# Fitting a nanobody to a HEPN domain-containing protein

An arginine on the helical surface of this HEPN domain-containing protein sits in a ring of nanobody side chains. Its flat, positively charged tip can donate several hydrogen bonds, while its carbon stem offers a surface to pack against. Every binding effect described here is predicted from computed structures, and none is measured.

Target sequence: MPIVKAKSEENIIAANLLVDNGKLASSIHCLYYSCFQLSKYVLAHYEGFSYDIQDRETKSVDSHFYISSHISDKLSQKNRFYGIDYNTYHSTLKMLRKRADYSNEEITDRDVARAKDNAEKLNKLLTEKYGIL

Starting nanobody: EVQLVESGGGLVQPGGSLRLSCTTSTSIFRFFDMGWYRQAPGKQRELVASIGRFGSTFYADSMKGRFTISRDNARNTVFLEMNNLTTEDTAVYYCNALGTDDEGRLLDYWGQGTQVTVSS

This is the structural model for those sequences.
């Protein structure tokens, strides 16, 4: 298993452990980065954006914006609405992660459920449309 | 507030060619997935082709090899070059802009359409 994909799976495991121990904000952080790492993996192994290309192109451009924009575009090549769905799931996760990491607001069980639902949908979208097992 | 204006439709003989254009005034054009749809009388509107913000293209199976979609982000314009036209290509052709806002909500804008008629 490629290292970036293994790190993505590790973050899902960590998110579940964190929820089980009442660490809700940290769980959302892990869910977000799991999806980010899976997106990097797909671009590198299926779309010709090697990790070296990704590193070079993100020296002057935000890496989260670069990765999400390009994976969304590649999904749209398969079907216009796959790119839209990716953007919706990613935007929801990004908003929840910003709240979890930076706001002075309590993170609720409902916030975690929403983050988990969007992370599962994003993961399913990538794994199904690229044939990843 | 996003307006899409199609042009380039008209009457053409079978085997002929046309180039459709769709222009908008919005500065956010480069962030949209742009598409062309068509609707023949009595039929459902169908996707013909689309082009993503970075130039990735999709073509419906029946259009492959005959139609070419392209975009010019500097002029906020998307094009559809149609070759080897047949009477079955007669339809109103619609420009579509598809995207999401910063909160992930769907943005979906349509032009008024341009008539393409393929007839001898």
């Amino acid at each position: 298993m490629p290292i970036v994909k293994a790190k993505s799976e590790e973050n899902i495991i960590a998110a579940n452990l964190l929820v089980d121990n009442g660490k809700l904000a940290s769980s959302i952080h892990c869910l977000y980065y799991s999806c980010f790492q899976l997106s990097k993996y797909v671009l590198a192994h299926y779309e010709g954006f090697s990790y070296d290309i990704q590193d070079r192109e993100t020296k002057s451009v935000d890496s989260h914006f670069y990765i999400s924009s390009h994976i969304s575009d590649k999904l749209s090549q398969k079907n216009r609405f796959y790119g839209i769905d990716y953007n919706t799931y990613h935007s929801t996760l990004k908003m929840l992660r910003k709240r979890a990491d930076y706001s002075n607001e309590e993170i609720t069980d409902r916030d975690v459920a929403r983050a988990k639902d969007n992370a599962e949908k994003l993961n399913k979208l990538l794994t199904e449309k690229y044939g990843i097992l | 507030e996003v307006q899409l204006v199609e042009s380039g439709g008209g009457l053409v003989q079978p085997g002929g060619s046309l180039r459709l254009s769709c222009t908008t005034s919005t500065s956010i054009f480069r962030f949209f997935d742009m598409g062309w749809y068509r609707q023949a009388p009595g039929k459902q509107r169908e996707l013909v082709a689309s082009i993503g913000r970075f130039g990735s293209t999709f073509y419906a199976d029946s259009m492959k090899g005959r139609f070419t979609i392209s975009r010019d982000n500097a002029r906020n314009t998307v094009f559809l070059e149609m070759n080897n036209l047949t009477t079955e290509d007669t339809a109103v052709y619609y420009c579509n802009a598809l995207g999401t806002d910063d909160e992930g909500r769907l943005l979906d804008y349509w032009g008024q359409g341009t008539q393409v008629t393929v007839s001898s």

Numbering runs sequentially along each chain, without an antibody scheme. The arginine is target R80. It forms a salt bridge with nanobody D33, hydrogen-bonds to Y37 and N96, and rests against L47, S50 and L98. To one side, the nanobody's CDR2 loop meets target S69, H70, D73 and Q77. To the other, CDR3 lies over target F81, I84, N87 and T88.

Each variant is compared with the working design, the best one so far. All replacements are in the nanobody.

## F58N/L98F/G104Q

With F58N/L98F/G104Q, computed binding goes down sharply. Originally, F58 in CDR2 grazes target Q77, L98 in CDR3 packs against target R80, F81 and I84, and the backbone of G104 hydrogen-bonds to target T88. The variant has no reliable pose. A rigid ring at 98 might crowd the arginine, but any of the replacements could be responsible.

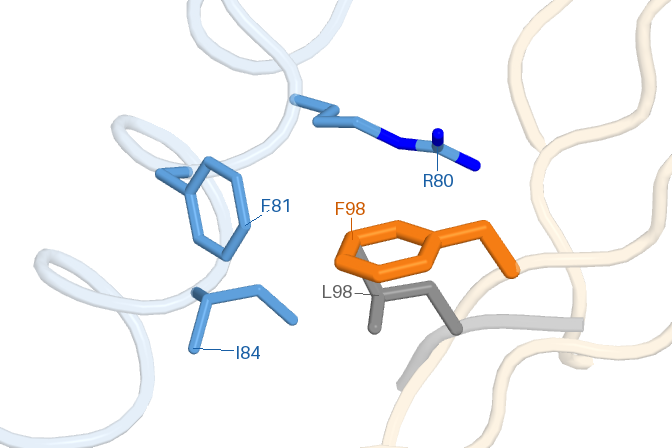
L98F beside target R80, F81 and I84, with the old side chain in gray, the new one in orange and target residues in blue. In every panel, a dashed line is a polar contact in that particular model; the text counts only contacts that most of the models share.

## G52S

G52S also sends computed binding far down. This CDR2 glycine only brushes target D73, yet with serine the complex cannot be placed confidently. Glycine fits tight spaces and allows unusual backbone angles, and the loop may depend on either property.

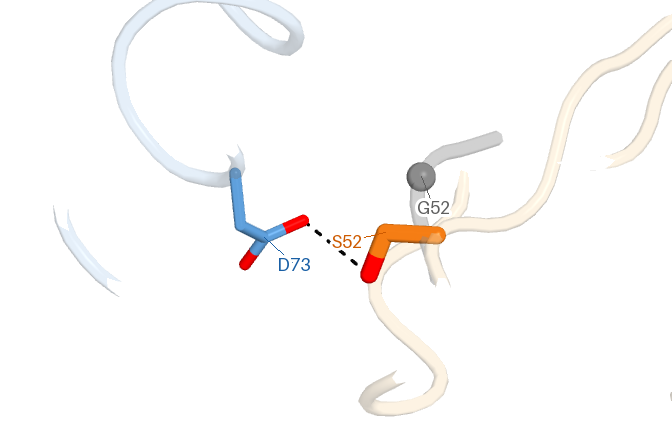
G52S near target D73.

## F54T/F58H/L106E

Computed binding goes down steeply for F54T/F58H/L106E, and no dependable pose emerges. In the working design, F54 in CDR2 covers target S69, H70 and D73, while L106 in CDR3 lies against target I84. Threonine offers less surface than a ring, and glutamate brings charge to a greasy contact, though neither effect can be separated from that of F58H.

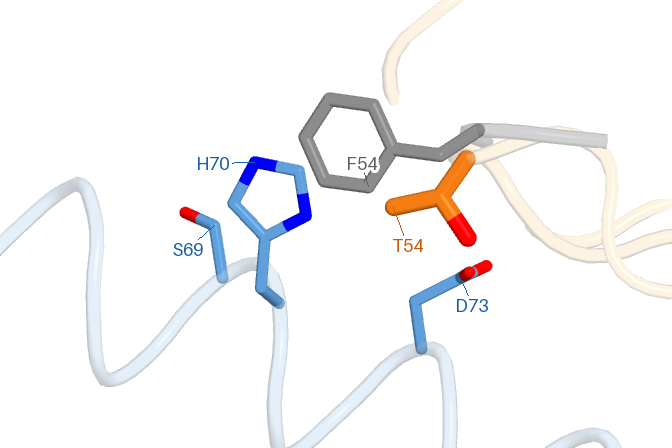
F54T overlaid on the earlier design's pose, with target S69, H70 and D73.

## S56G

S56G makes computed binding go down. The CDR2 serine hydrogen-bonds to target D73 and packs against Q77, whereas glycine only skims them. Over in CDR3, T100 loses its hydrogen bond to target N87. A hydroxyl is a natural partner for aspartate, so its removal probably loosens the fit.

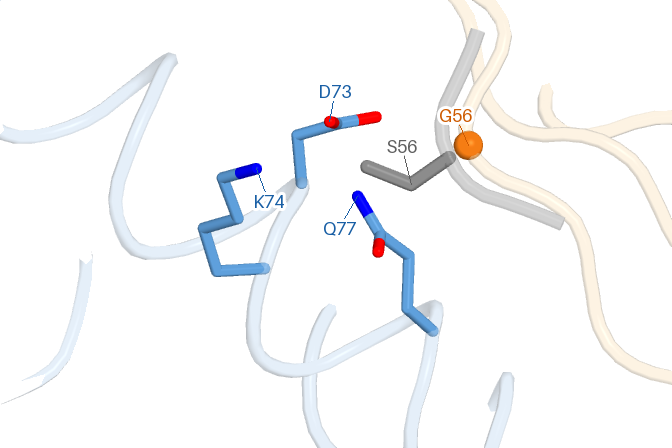
S56G with target D73, K74 and Q77.

## F54L/A97G/G104D

For F54L/A97G/G104D, computed binding goes down. L54 keeps the ring's packing partners, and position 97 in CDR3 makes no lasting contact either way. D104 trades the backbone bond to target T88 for one to S91, packs against K94 and M95, and forms salt bridges with K94 and K98.

The pose shifts, however. Nanobody D33 loses its salt bridge and backbone bond to target R80, and R53 loses its backbone bond to target D73. The gains, which include nanobody F31 meeting target F65, apparently do not make up for this.

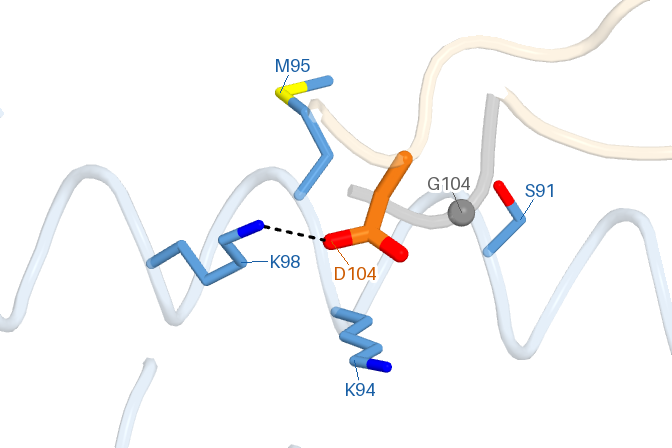
G104D with target S91, K94, M95 and K98, the old binder overlaid on the new pose.

## S50E/F54W/F58G

The combination S50E/F54W/F58G takes computed binding down a long way. It puts a longer, acidic side chain where S50 in CDR2 touches target R80, enlarges the ring over target H70, and removes the ring near target Q77. Without a trustworthy pose, the loss cannot be assigned to any one of these.

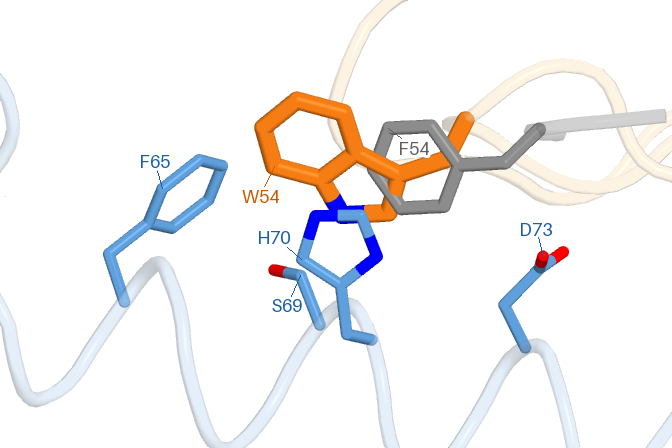
F54W beside target F65, S69, H70 and D73.

## G52R

Computed binding goes down heavily with G52R. Arginine could in principle pair with target D73, which the glycine just reaches, but no convincing complex forms. Since little serine fares badly too, the likelier issue is having any side chain here.

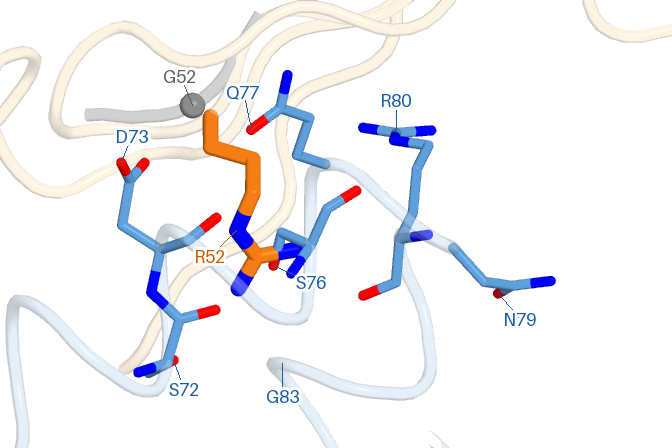
G52R overlaid on the earlier design's pose, near target D73, S76, Q77 and R80.

## G52N/T100G/G104I

G52N/T100G/G104I brings a large drop in computed binding and leaves the pose uncertain. T100G removes a CDR3 side chain that packs against target I84 and hydrogen-bonds to N87, and G104I adds branched bulk near target T88. Losing G52 may be explanation enough, so this says little about the other replacements.

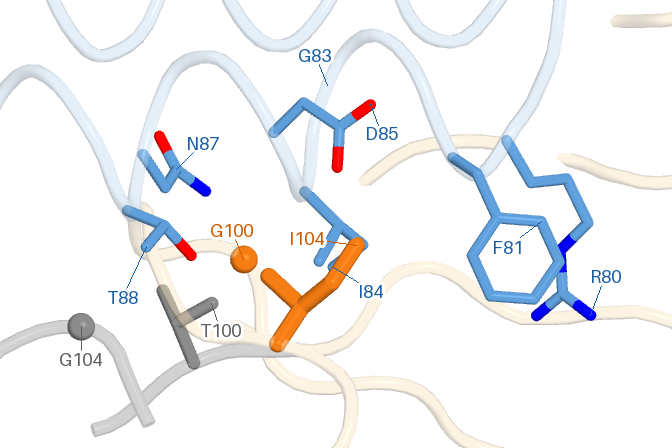
T100G and G104I overlaid on the earlier design's pose, near target I84, N87 and T88.

## R53V

With R53V in CDR2, computed binding goes down. Valine keeps the backbone hydrogen bond to target D73 but loses the arginine's packing against it. CDR3 also lets go of contacts, T100 with target I84 and N87, and G104 with target T88. A long, positive side chain plausibly suits this acidic spot and helps seat the whole nanobody.

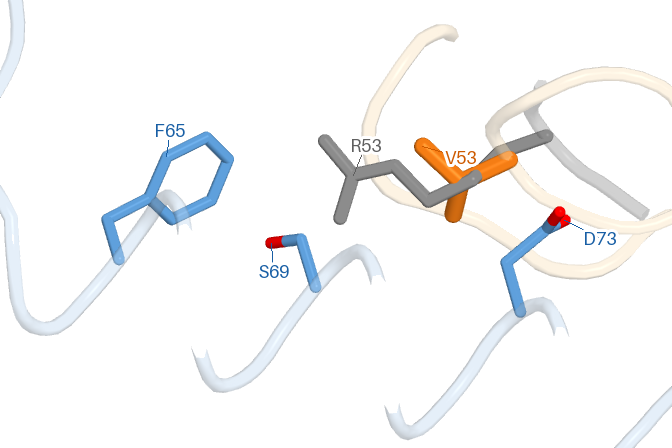
R53V with target F65, S69 and D73.

## S56L

Computed binding goes down drastically for S56L, with no settled pose. Leucine cannot supply serine's hydrogen bond to target D73, and it needs more room beside Q77. Taken with the glycine result, this suggests a position suited to something small and polar.

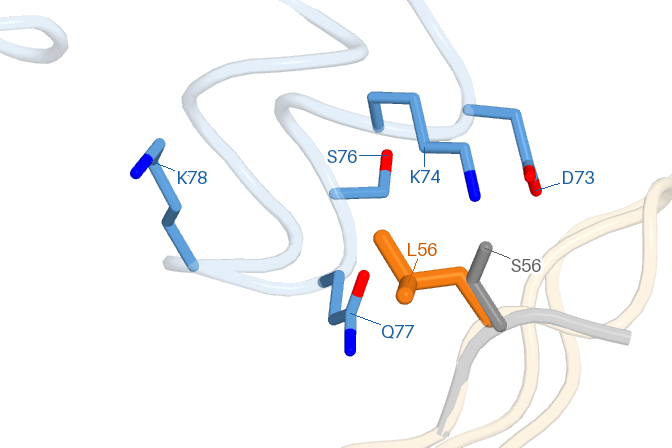
S56L overlaid on the earlier design's pose, near target D73, K74 and Q77.

## F32N

F32N makes computed binding go up. The CDR1 phenylalanine has no consistent target contact, whereas asparagine hydrogen-bonds to target S72, S76 and N87 and packs against I84. Its amide both donates and accepts hydrogen bonds, which likely suits this polar patch.

Nanobody F29 now meets target F65, and S56 packs against target D73. Hydrogen bonds from the D33 backbone, T100 and the G104 backbone are lost, but the balance is favorable. F32N joins the working design.

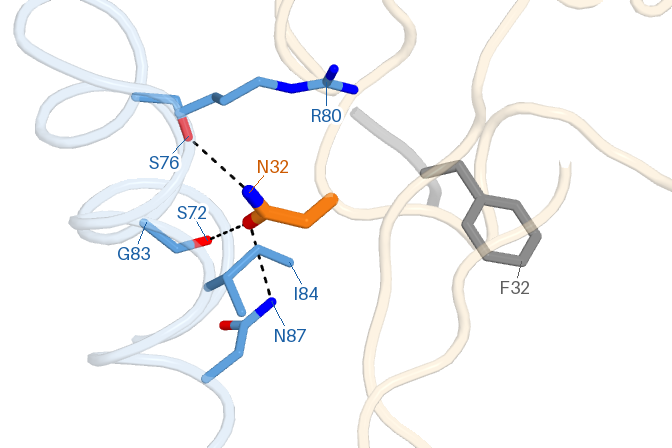
F32N among target S72, S76, I84 and N87, the old binder overlaid on the new pose.

## N96Y

Under N96Y, computed binding goes down by a wide margin. The asparagine at the base of CDR3 hydrogen-bonds to target R80, and the tyrosine variant finds no credible pose. The ring is probably too large for the close quarters around the arginine.

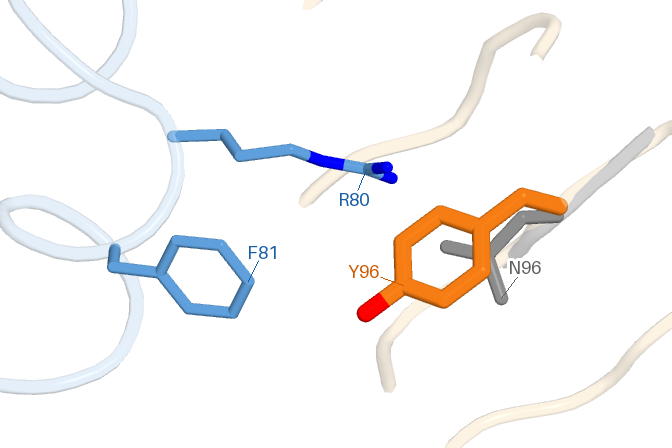
N96Y overlaid on the earlier design's pose, with target R80 and F81.

## N32H/G35D/F58Y

N32H/G35D/F58Y sends computed binding down severely, and its placement is unresolved. Histidine replaces the amide bonded to target S72, S76 and N87. Aspartate adds bulk and charge where G35 in CDR1 grazes target R80, and tyrosine adds a hydroxyl to a ring skimming target S76, Q77 and K78. Their individual effects are unknown.

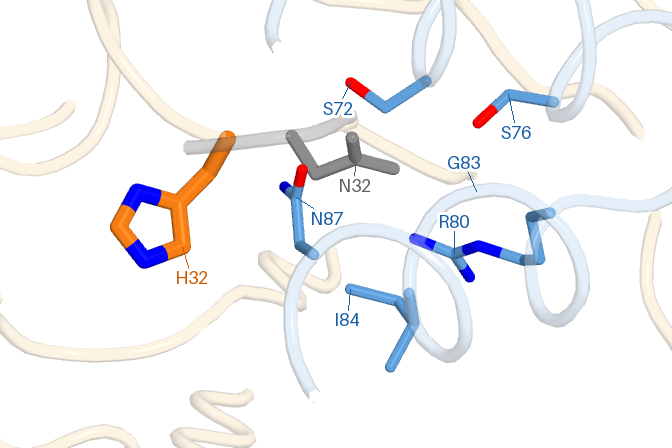
N32H overlaid on the earlier design's pose, near target S72, S76 and N87.

## F54W

Computed binding goes up with F54W alone. Tryptophan preserves the packing against target S69, H70 and D73 and the backbone bond to D73, and adds a hydrogen bond to S69. Nanobody S56 gains a backbone bond to D73 as well.

The indole ring offers both a broad face and an NH donor, a likely fit for this partly polar surface. Its earlier poor showing may reflect the accompanying S50E and F58G, or the absence of N32. The working design takes on F54W.

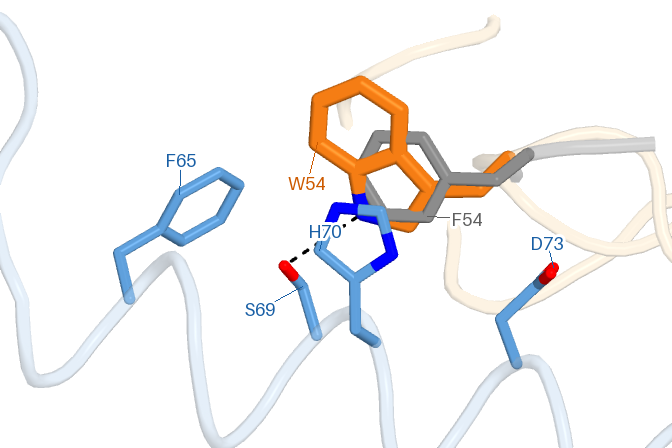
F54W with target F65, S69, H70 and D73.

## G35A/L98V/G104F

With G35A/L98V/G104F, computed binding goes up. A35 packs against target R80, which glycine only grazed, while the shorter V98 leaves R80 and keeps I84. F104 turns a glancing contact into packing against target S91, K94, M95 and K98, where methionine and the lysines' carbon stems can cushion a ring.

Elsewhere, nanobody F58 settles against target K78 and N79 and S56 bonds to the D73 backbone, while N32 and T100 give up some packing. No replacement can claim the gain alone, and all three enter the working design.

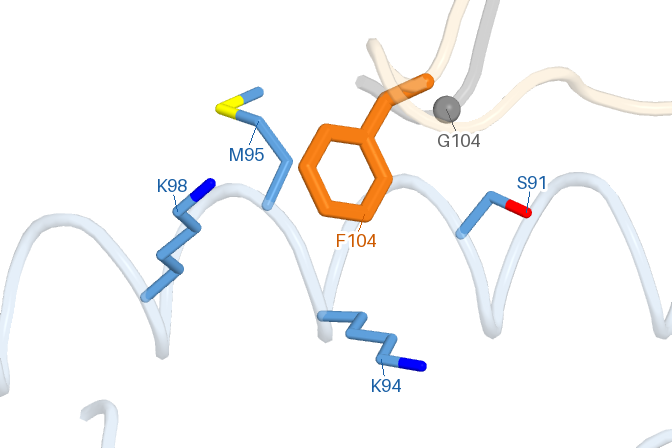
G104F against target S91, K94, M95 and K98, the old binder overlaid on the new pose.

## N96E

N96E leaves computed binding about level. The hydrogen bond to target R80 becomes a salt bridge, but nanobody V98 loses target I84 and T100 loses target S91. Those losses may cancel the benefit of the charge pair, and N96 stays.

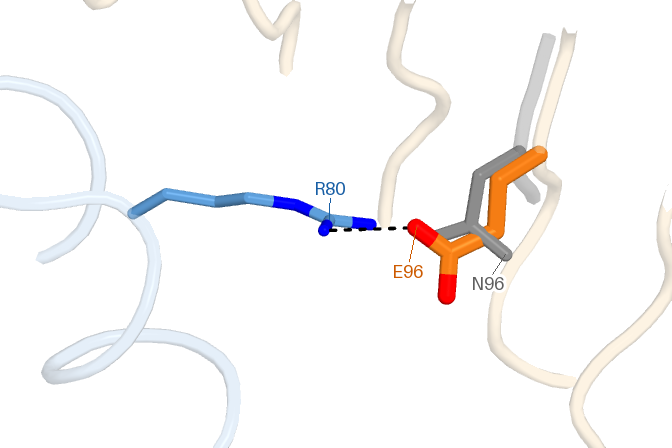
N96E beside target R80.

## L106R

Computed binding holds roughly steady with L106R. By now L106 has no persistent target contact, and arginine merely brushes target I84 and T88. The position appears peripheral in this pose, so the working design keeps leucine.

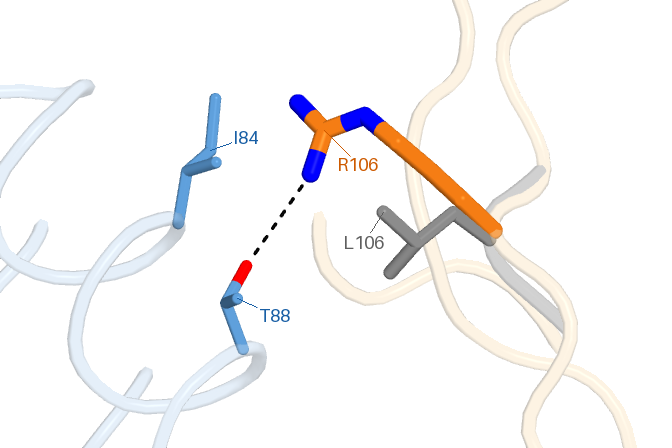
L106R near target I84 and T88.

## F104Y

For F104Y, computed binding is essentially unchanged. Tyrosine packs against the same target S91, K94, M95 and K98 and adds a hydrogen bond to K98. A bond to a flexible lysine may be worth little when water can serve as well. F104 remains.

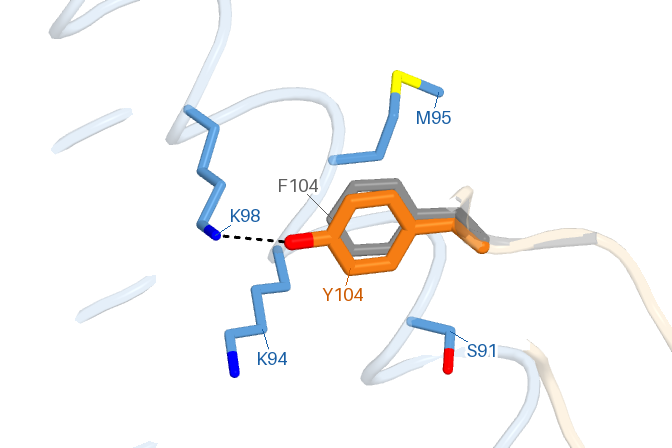
F104Y with target S91, K94, M95 and K98.

## The resulting nanobody

The best design carries F32N/G35A/F54W/L98V/G104F. Its computed binding is far above that of the starting nanobody, and its interface is predicted with confidence.

Final nanobody: EVQLVESGGGLVQPGGSLRLSCTTSTSIFRFNDMAWYRQAPGKQRELVASIGRWGSTFYADSMKGRFTISRDNARNTVFLEMNNLTTEDTAVYYCNAVGTDDEFRLLDYWGQGTQVTVSS

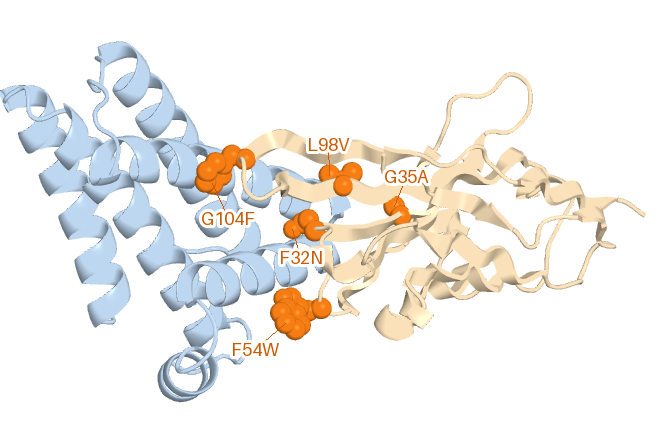
The whole final complex, with the target in pale blue, the binder in pale orange and side chains that differ from the start as orange spheres.

## What this target wants

The predictions favor a snug enclosure for target R80: an acidic D33, hydrogen-bonding Y37 and N96, and packing from A35, L47 and S50. Glutamate at 96 does about as well as asparagine, while tyrosine is strongly disfavored.

Around target D73, they favor glycine at nanobody position 52, a long arginine at 53, tryptophan at 54 reaching target S69 and H70, and a small hydroxyl at 56. A compact amide at 32 suits the polar patch around target S72 and N87. F58 rests on target K78 and N79, though it is never replaced on its own.

Along CDR3, the favored design sets nonpolar V98 on target I84, hydrogen-bonds T100 to target N87 and S91, and lays an aromatic ring at 104 across target K94, M95 and K98. Phenylalanine and tyrosine serve about equally there.

The predictions argue against adding a side chain at 52, shortening 53 to valine, or giving up the hydroxyl at 56. They also counsel caution about new salt bridges that come at the expense of existing contacts, especially those with target R80 and D73.